The target is a CARD domain-containing protein from Saganbacteria, possibly a single domain of it: MADNDAIIKLQEDIKRFLEVYQVLSPEGKAQFEAQMAGAIKDRDEKTKKLYQALLQAAKDGREIEEAIEEMKKASSS

The starting nanobody, numbered sequentially along its chain, is: QVQLVESGGGLVQAGGSLRLSCAASGYTSDIIFIGWFRQAPGKEREGVAAMFPSSTSGLYADSVKGRFTISRDKGKNTVYLQMDSLKPEDTATYYCAAFLIGRNGFIRTQWGQGTQVTVSS

This is the structural model for those sequences.
Amino acid sequence: MADNDAIIKLQEDIKRFLEVYQVLSPEGKAQFEAQMAGAIKDRDEKTKKLYQALLQAAKDGREIEEAIEEMKKASSS
Amino acid sequence: QVQLVESGGGLVQAGGSLRLSCAASGYTSDIIFIGWFRQAPGKEREGVAAMFPSSTSGLYADSVKGRFTISRDKGKNTVYLQMDSLKPEDTATYYCAAFLIGRNGFIRTQWGQGTQVTVSS
Repeated sequence: MADNDAIIKLQEDIKRFLEVYQVLSPEGKAQFEAQMAGAIKDRDEKTKKLYQALLQAAKDGREIEEAIEEMKKASSS
Repeated sequence: QVQLVESGGGLVQAGGSLRLSCAASGYTSDIIFIGWFRQAPGKEREGVAAMFPSSTSGLYADSVKGRFTISRDKGKNTVYLQMDSLKPEDTATYYCAAFLIGRNGFIRTQWGQGTQVTVSS
């Protein structure tokens, strides 16, 4: 069950994820994106959409709170 | 599932060097990357360096570029952080962390217990 409580408990992990992406060079960001794509390629479509939302938030420089809210919307469906 | 064991911390004079190790074991195939983080008293945990499983080069925070080098053993999930030209500002607990996709489909960070690095002036 991927509910709102589970996402809140992952909040520090999501924060660290965003922090790592933000300090990467453009080459590092491309490598990160490629590794993420490989890690999720065999997952279901809900999981892929969730990680795509998180990655897009990181690319946009969005704050952790907004990233968490987008992930909560994805898990509620 | 994944266990991380750090070692190599200690007390060192400014300008000195330390080498940290992080051995990952267990179900490591889902690891997106392994990184080093640090936390000084009263500060938030910050990223220091990271390395992807398939890469031969590391990624670094600006504050440590040119001084720290992340590397890995070929064929193992052991990463190292070589810390040179250490400054008092580098004093912190250093954590190894593996970022992976959990069985519930969410990103999960597995943390080590941390190793203390203290740099005296």

Everything said here about structures and binding comes from computed predictions rather than measurements.

What does L59W+G105N do to the starting nanobody? It ranks higher and becomes the parent sequence, the design on which later replacements build. The start has no reliable placement, whereas now Trp59 in CDR2 lies against the target's Val20, Val23 and Leu24, a greasy patch that plausibly suits its large ring. In CDR3, Asn105 hydrogen-bonds to target Arg43, rests on Thr47 and makes a backbone hydrogen bond to Tyr51. Either replacement could be responsible.

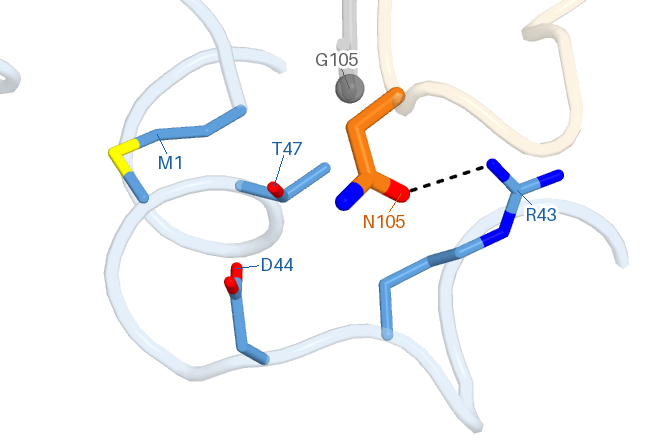
G105N beside target Arg43, Asp44 and Thr47, with the old side chain gray, the new one orange and target residues blue. These views use one predicted model apiece and draw its polar contacts as dashes; only those that persist from model to model count as bonds in the text.

How does F33N+F52Y+S55P fare in CDR1 and CDR2? It ranks far worse, with no dependable binding position. In the parent sequence, Phe33 touches the target's Val20 and Phe32, Phe52 meets Leu24, Gln31, Phe32 and Gln35, and Ser55 hydrogen-bonds to Gln31. Making both ring sites more polar while removing the serine hydroxyl probably undermines this surface.

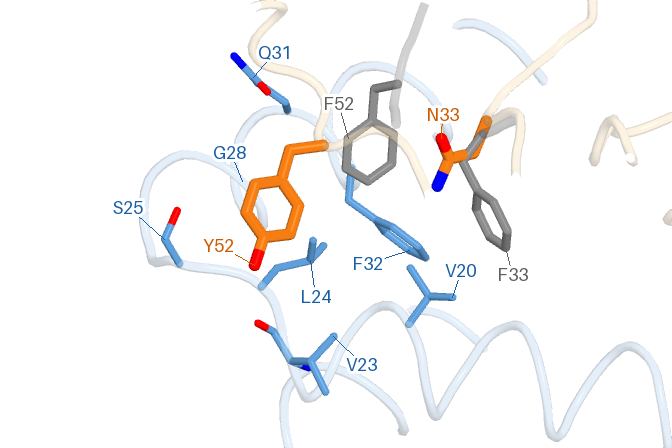
F52Y and F33N, overlaid on the earlier pose, near target Val20, Leu24, Gln31 and Phe32.

What about I31S+F99W, in CDR1 and CDR3? This is expected to hurt greatly, and the placement becomes uncertain. The binder's Ile31 only grazes target Gln35, while Phe99 rests against target Arg16. Tryptophan may be too bulky there, though the loss of isoleucine could also matter.

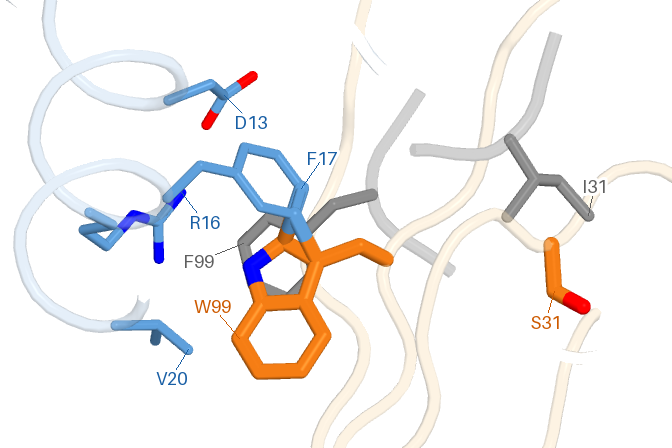
F99W and I31S with target Asp13, Arg16, Phe17 and Val20.

Where does I32L+W59L+N105G lead? It ranks far higher and becomes the parent sequence. The pose shifts: in CDR1, Ile32 touched the target's Phe17, Gln35 and Met36, while Leu32 sits against Met36 and Tyr51. Leu59 now faces target Gly28, Gln31 and Phe32, and Gly105 keeps only the backbone bond to Tyr51. The binder's Phe37 and Phe52 gain contact with target Val20 and Met36, respectively, and Ser29 takes over from Ile101 and Gly102 in backbone bonding to Arg43.

Because positions 59 and 105 have reverted, this design is simply the start plus I32L, which isolates that replacement's advantage over the start. Leucine branches farther from the backbone than isoleucine and may fit this hydrophobic spot better.

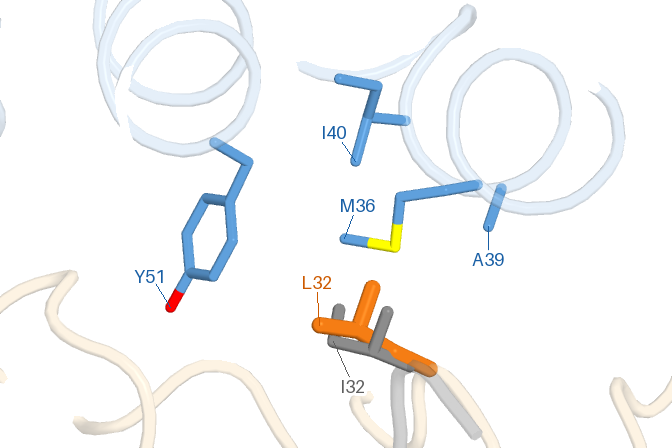
I32L, with the old binder overlaid on the new pose, among target Met36, Ala39, Ile40 and Tyr51.

What follows from S29A+L59I? Predicted affinity is much lower. The binder's Ala29 only brushes target Arg43, where serine had a backbone bond. Ile59 keeps target Gly28 and Gln31 but trades Phe32 for Leu24, and the binder's Phe37 loses Arg16. Isoleucine's different branching may seat CDR2 less well, but the two effects cannot be separated.

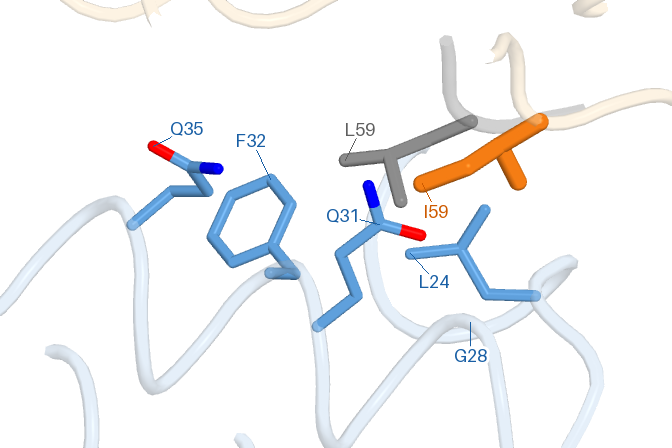
L59I with target Leu24, Gly28, Gln31 and Phe32.

How does the binder respond to F52W+F99W+T109S? It ranks far lower and has no trustworthy pose. Its Phe52 had fitted against the target's Phe32, Gln35, Met36 and Ala39, and Phe99 against Arg16, Phe17 and Val20. In CDR3, Thr109 had hydrogen-bonded to target Lys9 and Asp13. Serine retains a hydroxyl, so crowding by the larger rings seems the likelier cause.

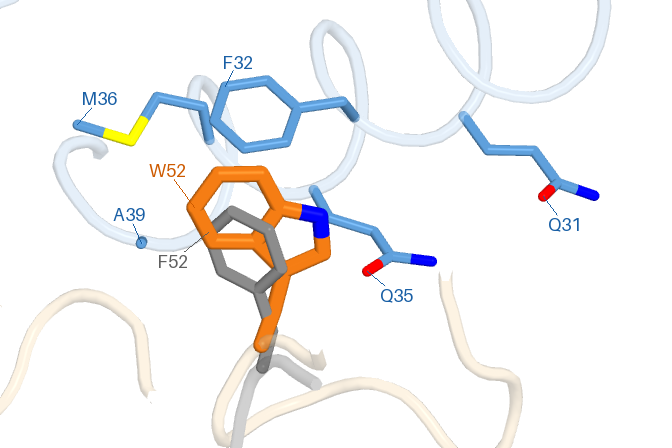
F52W, overlaid on the earlier pose, beside target Phe32, Gln35, Met36 and Ala39.

What is the effect of L32R+F33I+F106Y? It is expected to hurt badly, leaving the complex unresolved. Arg32 brings a charge to where leucine met the target's Met36 and Tyr51, and Ile33 removes a ring from against Phe17, Val20 and Phe32. Both could disrupt hydrophobic contact. Tyr106 adds only a hydroxyl to the CDR3 ring that touches target Leu10, Leu50 and Met71, and this round cannot judge it separately.

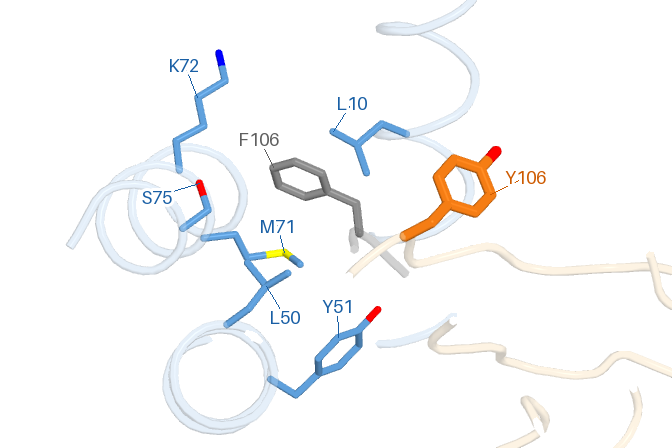
F106Y, overlaid on the earlier pose, near target Leu10, Leu50, Tyr51 and Met71.

What happens when F52L+S55L+L59Y alters CDR2? The design ranks far worse and finds no convincing position. Leu52 gives up the flat ring that spanned the target helix from Phe32 to Ala39, and Leu55 cannot reproduce serine's hydrogen bond to Gln35. Tyr59 adds bulk beside target Gly28, although tryptophan was accommodated at 59 in the earlier pose. Any of these may contribute.

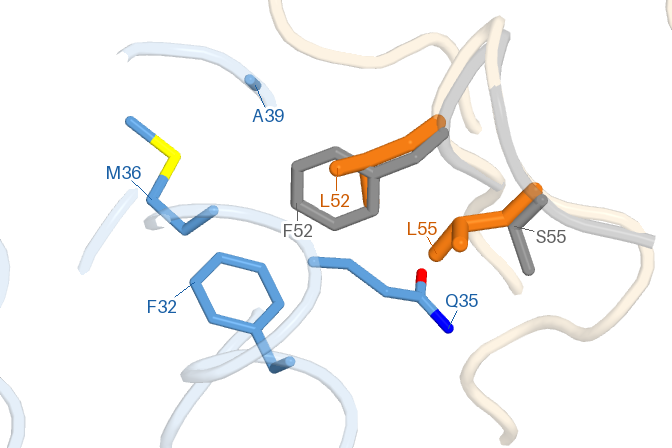
F52L and S55L, overlaid on the earlier pose, with target Phe32, Gln35, Met36 and Ala39.

How does L32F+G105S+T109V compare? Its predicted affinity is far lower. The binder's Phe32 reaches target Phe17, Met36 and Ala39 but leaves Tyr51, and Ser105 loses the backbone bond to that tyrosine. Val109 keeps a backbone bond to target Asp13 but not to Lys9. Target Arg43 also loses its bond to the binder's Ser29 and its salt bridge with Asp30, while the binder's Phe33 leaves Phe17. The larger ring may push CDR1 out of place.

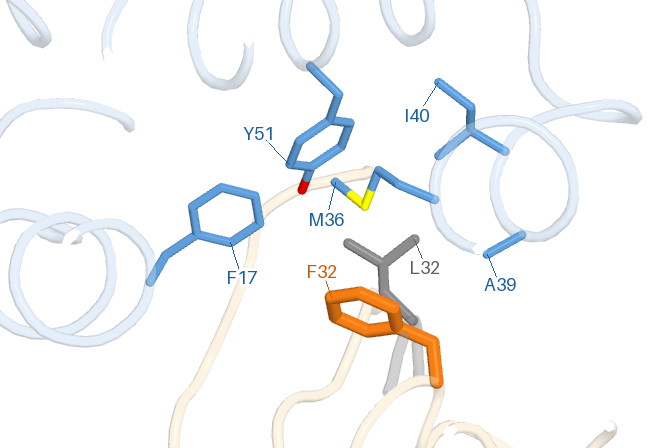
L32F among target Phe17, Met36, Ala39 and Tyr51.

What does S55R+F99L bring? It ranks much lower, and its docking is doubtful. Arg55 puts a long, charged chain where a small serine bonded to target Gln35. Leu99 offers less flat surface to the target's Arg16, Phe17 and Val20. Together with the tryptophan variants, this suggests a preference for phenylalanine at 99, though none changes that position alone.

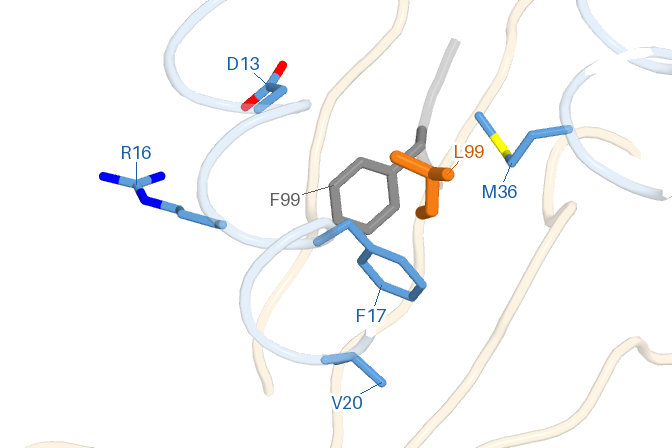
F99L with target Arg16, Phe17 and Val20.

And F33K+I101S+F106I? These are expected to hurt severely, and no reliable complex emerges. Lys33 places a charge at the target's hydrophobic Phe17, Val20 and Phe32. In CDR3, Ser101 shortens the side chain that touched target Tyr51, and Ile106 removes the ring against Leu10, Leu50 and Met71. Each probably weakens nonpolar contact.

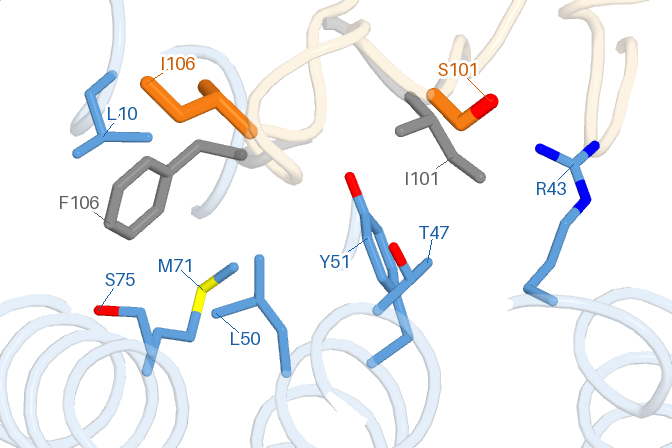
F106I and I101S, overlaid on the earlier pose, near target Leu10, Leu50, Tyr51 and Met71.

What does F106Y+T109V do in CDR3? It ranks better and is carried forward as the parent sequence. Tyr106 retains the contacts with target Leu10, Leu50 and Met71 and the backbone bond to Tyr51. Val109 gives up threonine's side-chain bond to target Asp13 but rests against it, keeping the backbone bonds to Lys9 and Asp13. Elsewhere, the binder's Ser57 gains a hydrogen bond to Gln31 and Ile101 meets Arg43, while Ile107 leaves Asp13.

The contacts do not clearly explain the gain. Both replacements appeared earlier in much poorer designs, which suggests that their companions did the damage there.

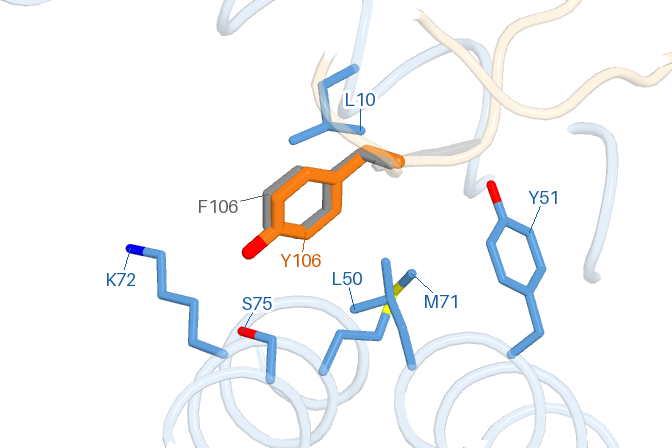
F106Y with target Leu10, Leu50, Tyr51 and Met71.

Where does G105Y+V109T stand? It ranks far lower. Tyr105 hydrogen-bonds to target Asp44 and touches Lys46 and Thr47, but the backbone bond to Tyr51 disappears. Thr109 bonds to target Asp13 through its side chain, without valine's backbone bonds. The binder's Tyr106 loses Leu10 and Met71, and Asp30 loses its salt bridge, despite new contacts from Leu59 and Ile107. Since threonine served well in an earlier parent sequence, the bulky Tyr105 is the likelier cause, perhaps by displacing the loop.

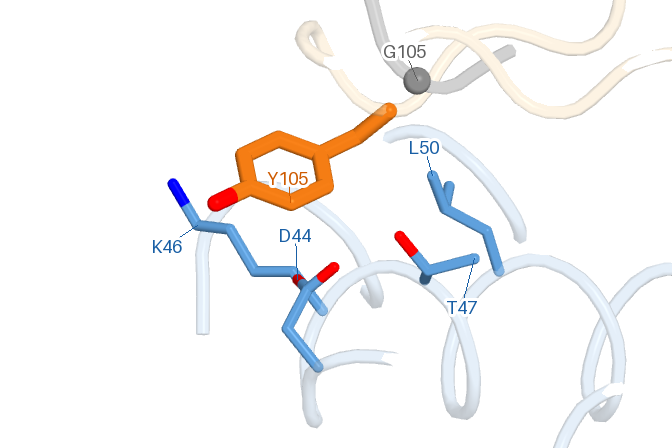
G105Y beside target Asp44, Lys46 and Thr47.

What comes of S29D+S54N, in CDR1 and CDR2? The ranking is essentially unchanged, and the parent sequence stays. Neither serine has a consistent target contact in this parent. Asp29 picks up a backbone bond to target Arg43, while Asn54 stays clear. Both positions appear peripheral enough to tolerate these polar replacements.

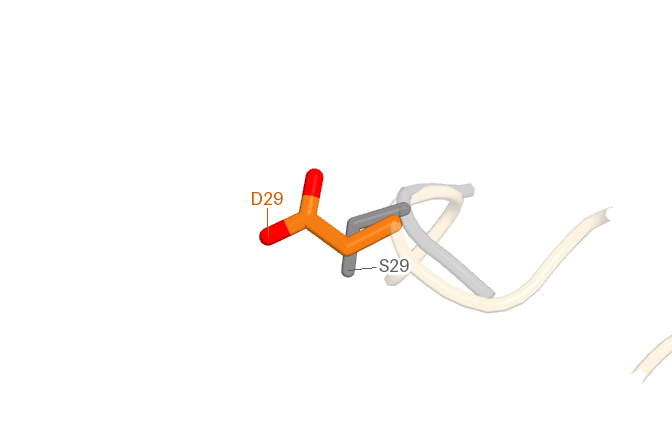
S29D, with no target residue close enough to be drawn.

How about G58A+L59S+R108I? Predicted affinity is much lower, and the pose is no longer dependable. The binder's Gly58 and Arg108 only skim target Gln31 and Asp13, respectively, whereas Leu59 covers Gly28, Gln31 and Phe32. Losing that cover to a small, polar serine is a plausible cause, although the other replacements could alter loop shape or charge balance.

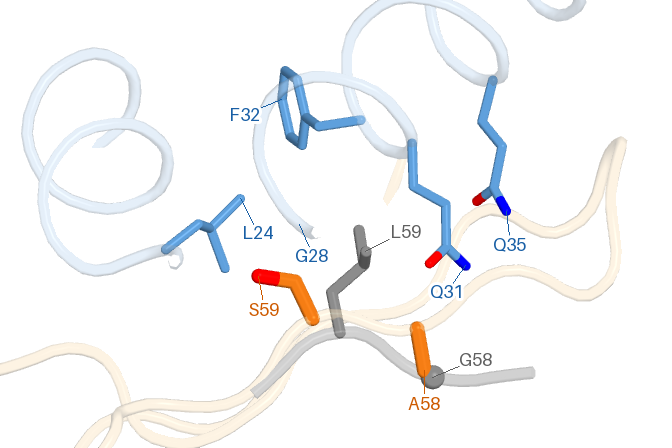
L59S and G58A, overlaid on the earlier pose, near target Gly28, Gln31 and Phe32.

What results from F33A+G105R? The design ranks far worse, with no settled placement. Ala33 is too short to fill the space against the target's Phe17, Val20 and Phe32. Arg105 adds bulk and charge where the backbone bonds to target Tyr51. Asparagine kept that bond in the earlier pose, so glycine is not the only possibility, but the present pose may leave less room.

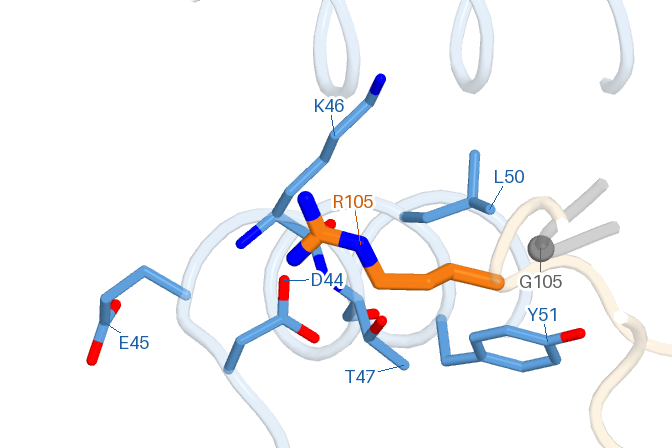
G105R, overlaid on the earlier pose, near target Asp44, Lys46, Thr47 and Tyr51.

What does L100Y+R103E change in CDR3? It ranks lower and is not kept. The binder's Leu100 only grazes target Tyr51, and Tyr100, Arg103 and Glu103 make no consistent contact. The effect appears indirect: the binder's Leu32 loses Tyr51, Phe52 loses Ala39 and Ser55 loses its bond to Gln35, though Phe33, Ser54 and Leu59 gain contacts. Residues with little target contact may still shape the loops that touch it.

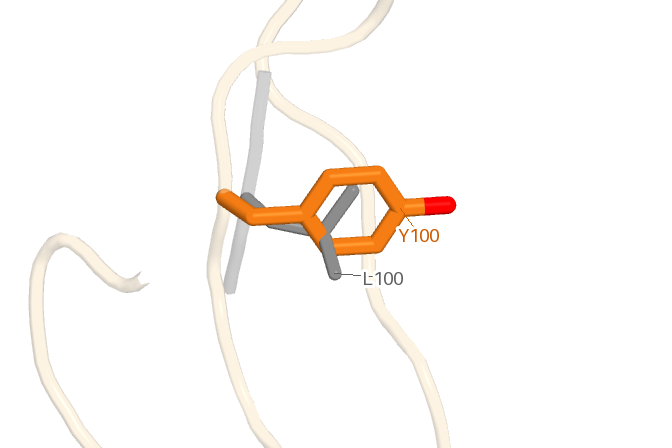
L100Y, with no target residue near enough to be drawn.

The best design overall is the start with I32L+F106Y+T109V, which ranks far above the start and has a confidently predicted interface: QVQLVESGGGLVQAGGSLRLSCAASGYTSDILFIGWFRQAPGKEREGVAAMFPSSTSGLYADSVKGRFTISRDKGKNTVYLQMDSLKPEDTATYYCAAFLIGRNGYIRVQWGQGTQVTVSS

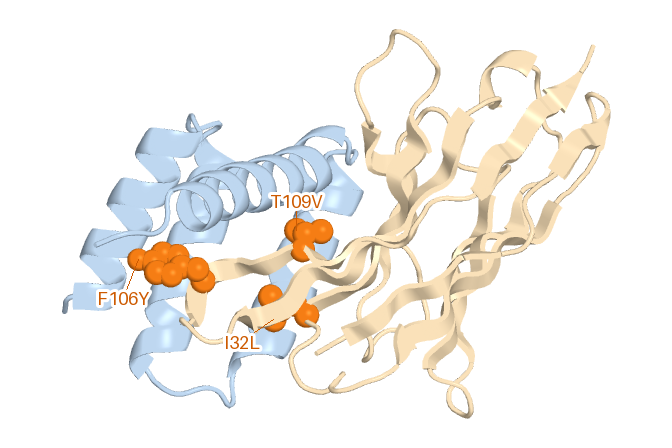
The whole final complex, with the target pale blue, the binder pale orange and side chains that differ from the start as orange spheres.

The predictions favor a binder that covers this target's helices with closely fitted hydrophobic side chains. Leucine at 32, against target Met36 and Tyr51, has the clearest support. The other preferences are inferred from combined replacements: phenylalanines at 33, 52 and 99 over the target's Phe17, Val20, Phe32 and Met36, and leucine at 59 beside Gly28. In CDR3, they favor an aromatic ring at 106 against target Leu10, Leu50 and Met71, best as tyrosine paired with Val109, alongside Ile101 and Ile107 against Tyr51.

Polar contacts complete the modelled interface. The binder's Asp30 pairs with target Arg43, Ser55 and Ser57 bond to Gln35 and Gln31, and the CDR3 backbone bonds to Tyr51, Lys9 and Asp13. The predictions argue against charges at 32 or 33, larger or nonaromatic side chains at 52 and 99, and long ones at 55. In this pose they also disfavor replacing Gly105, since new contacts there can come at the expense of the backbone bond to target Tyr51.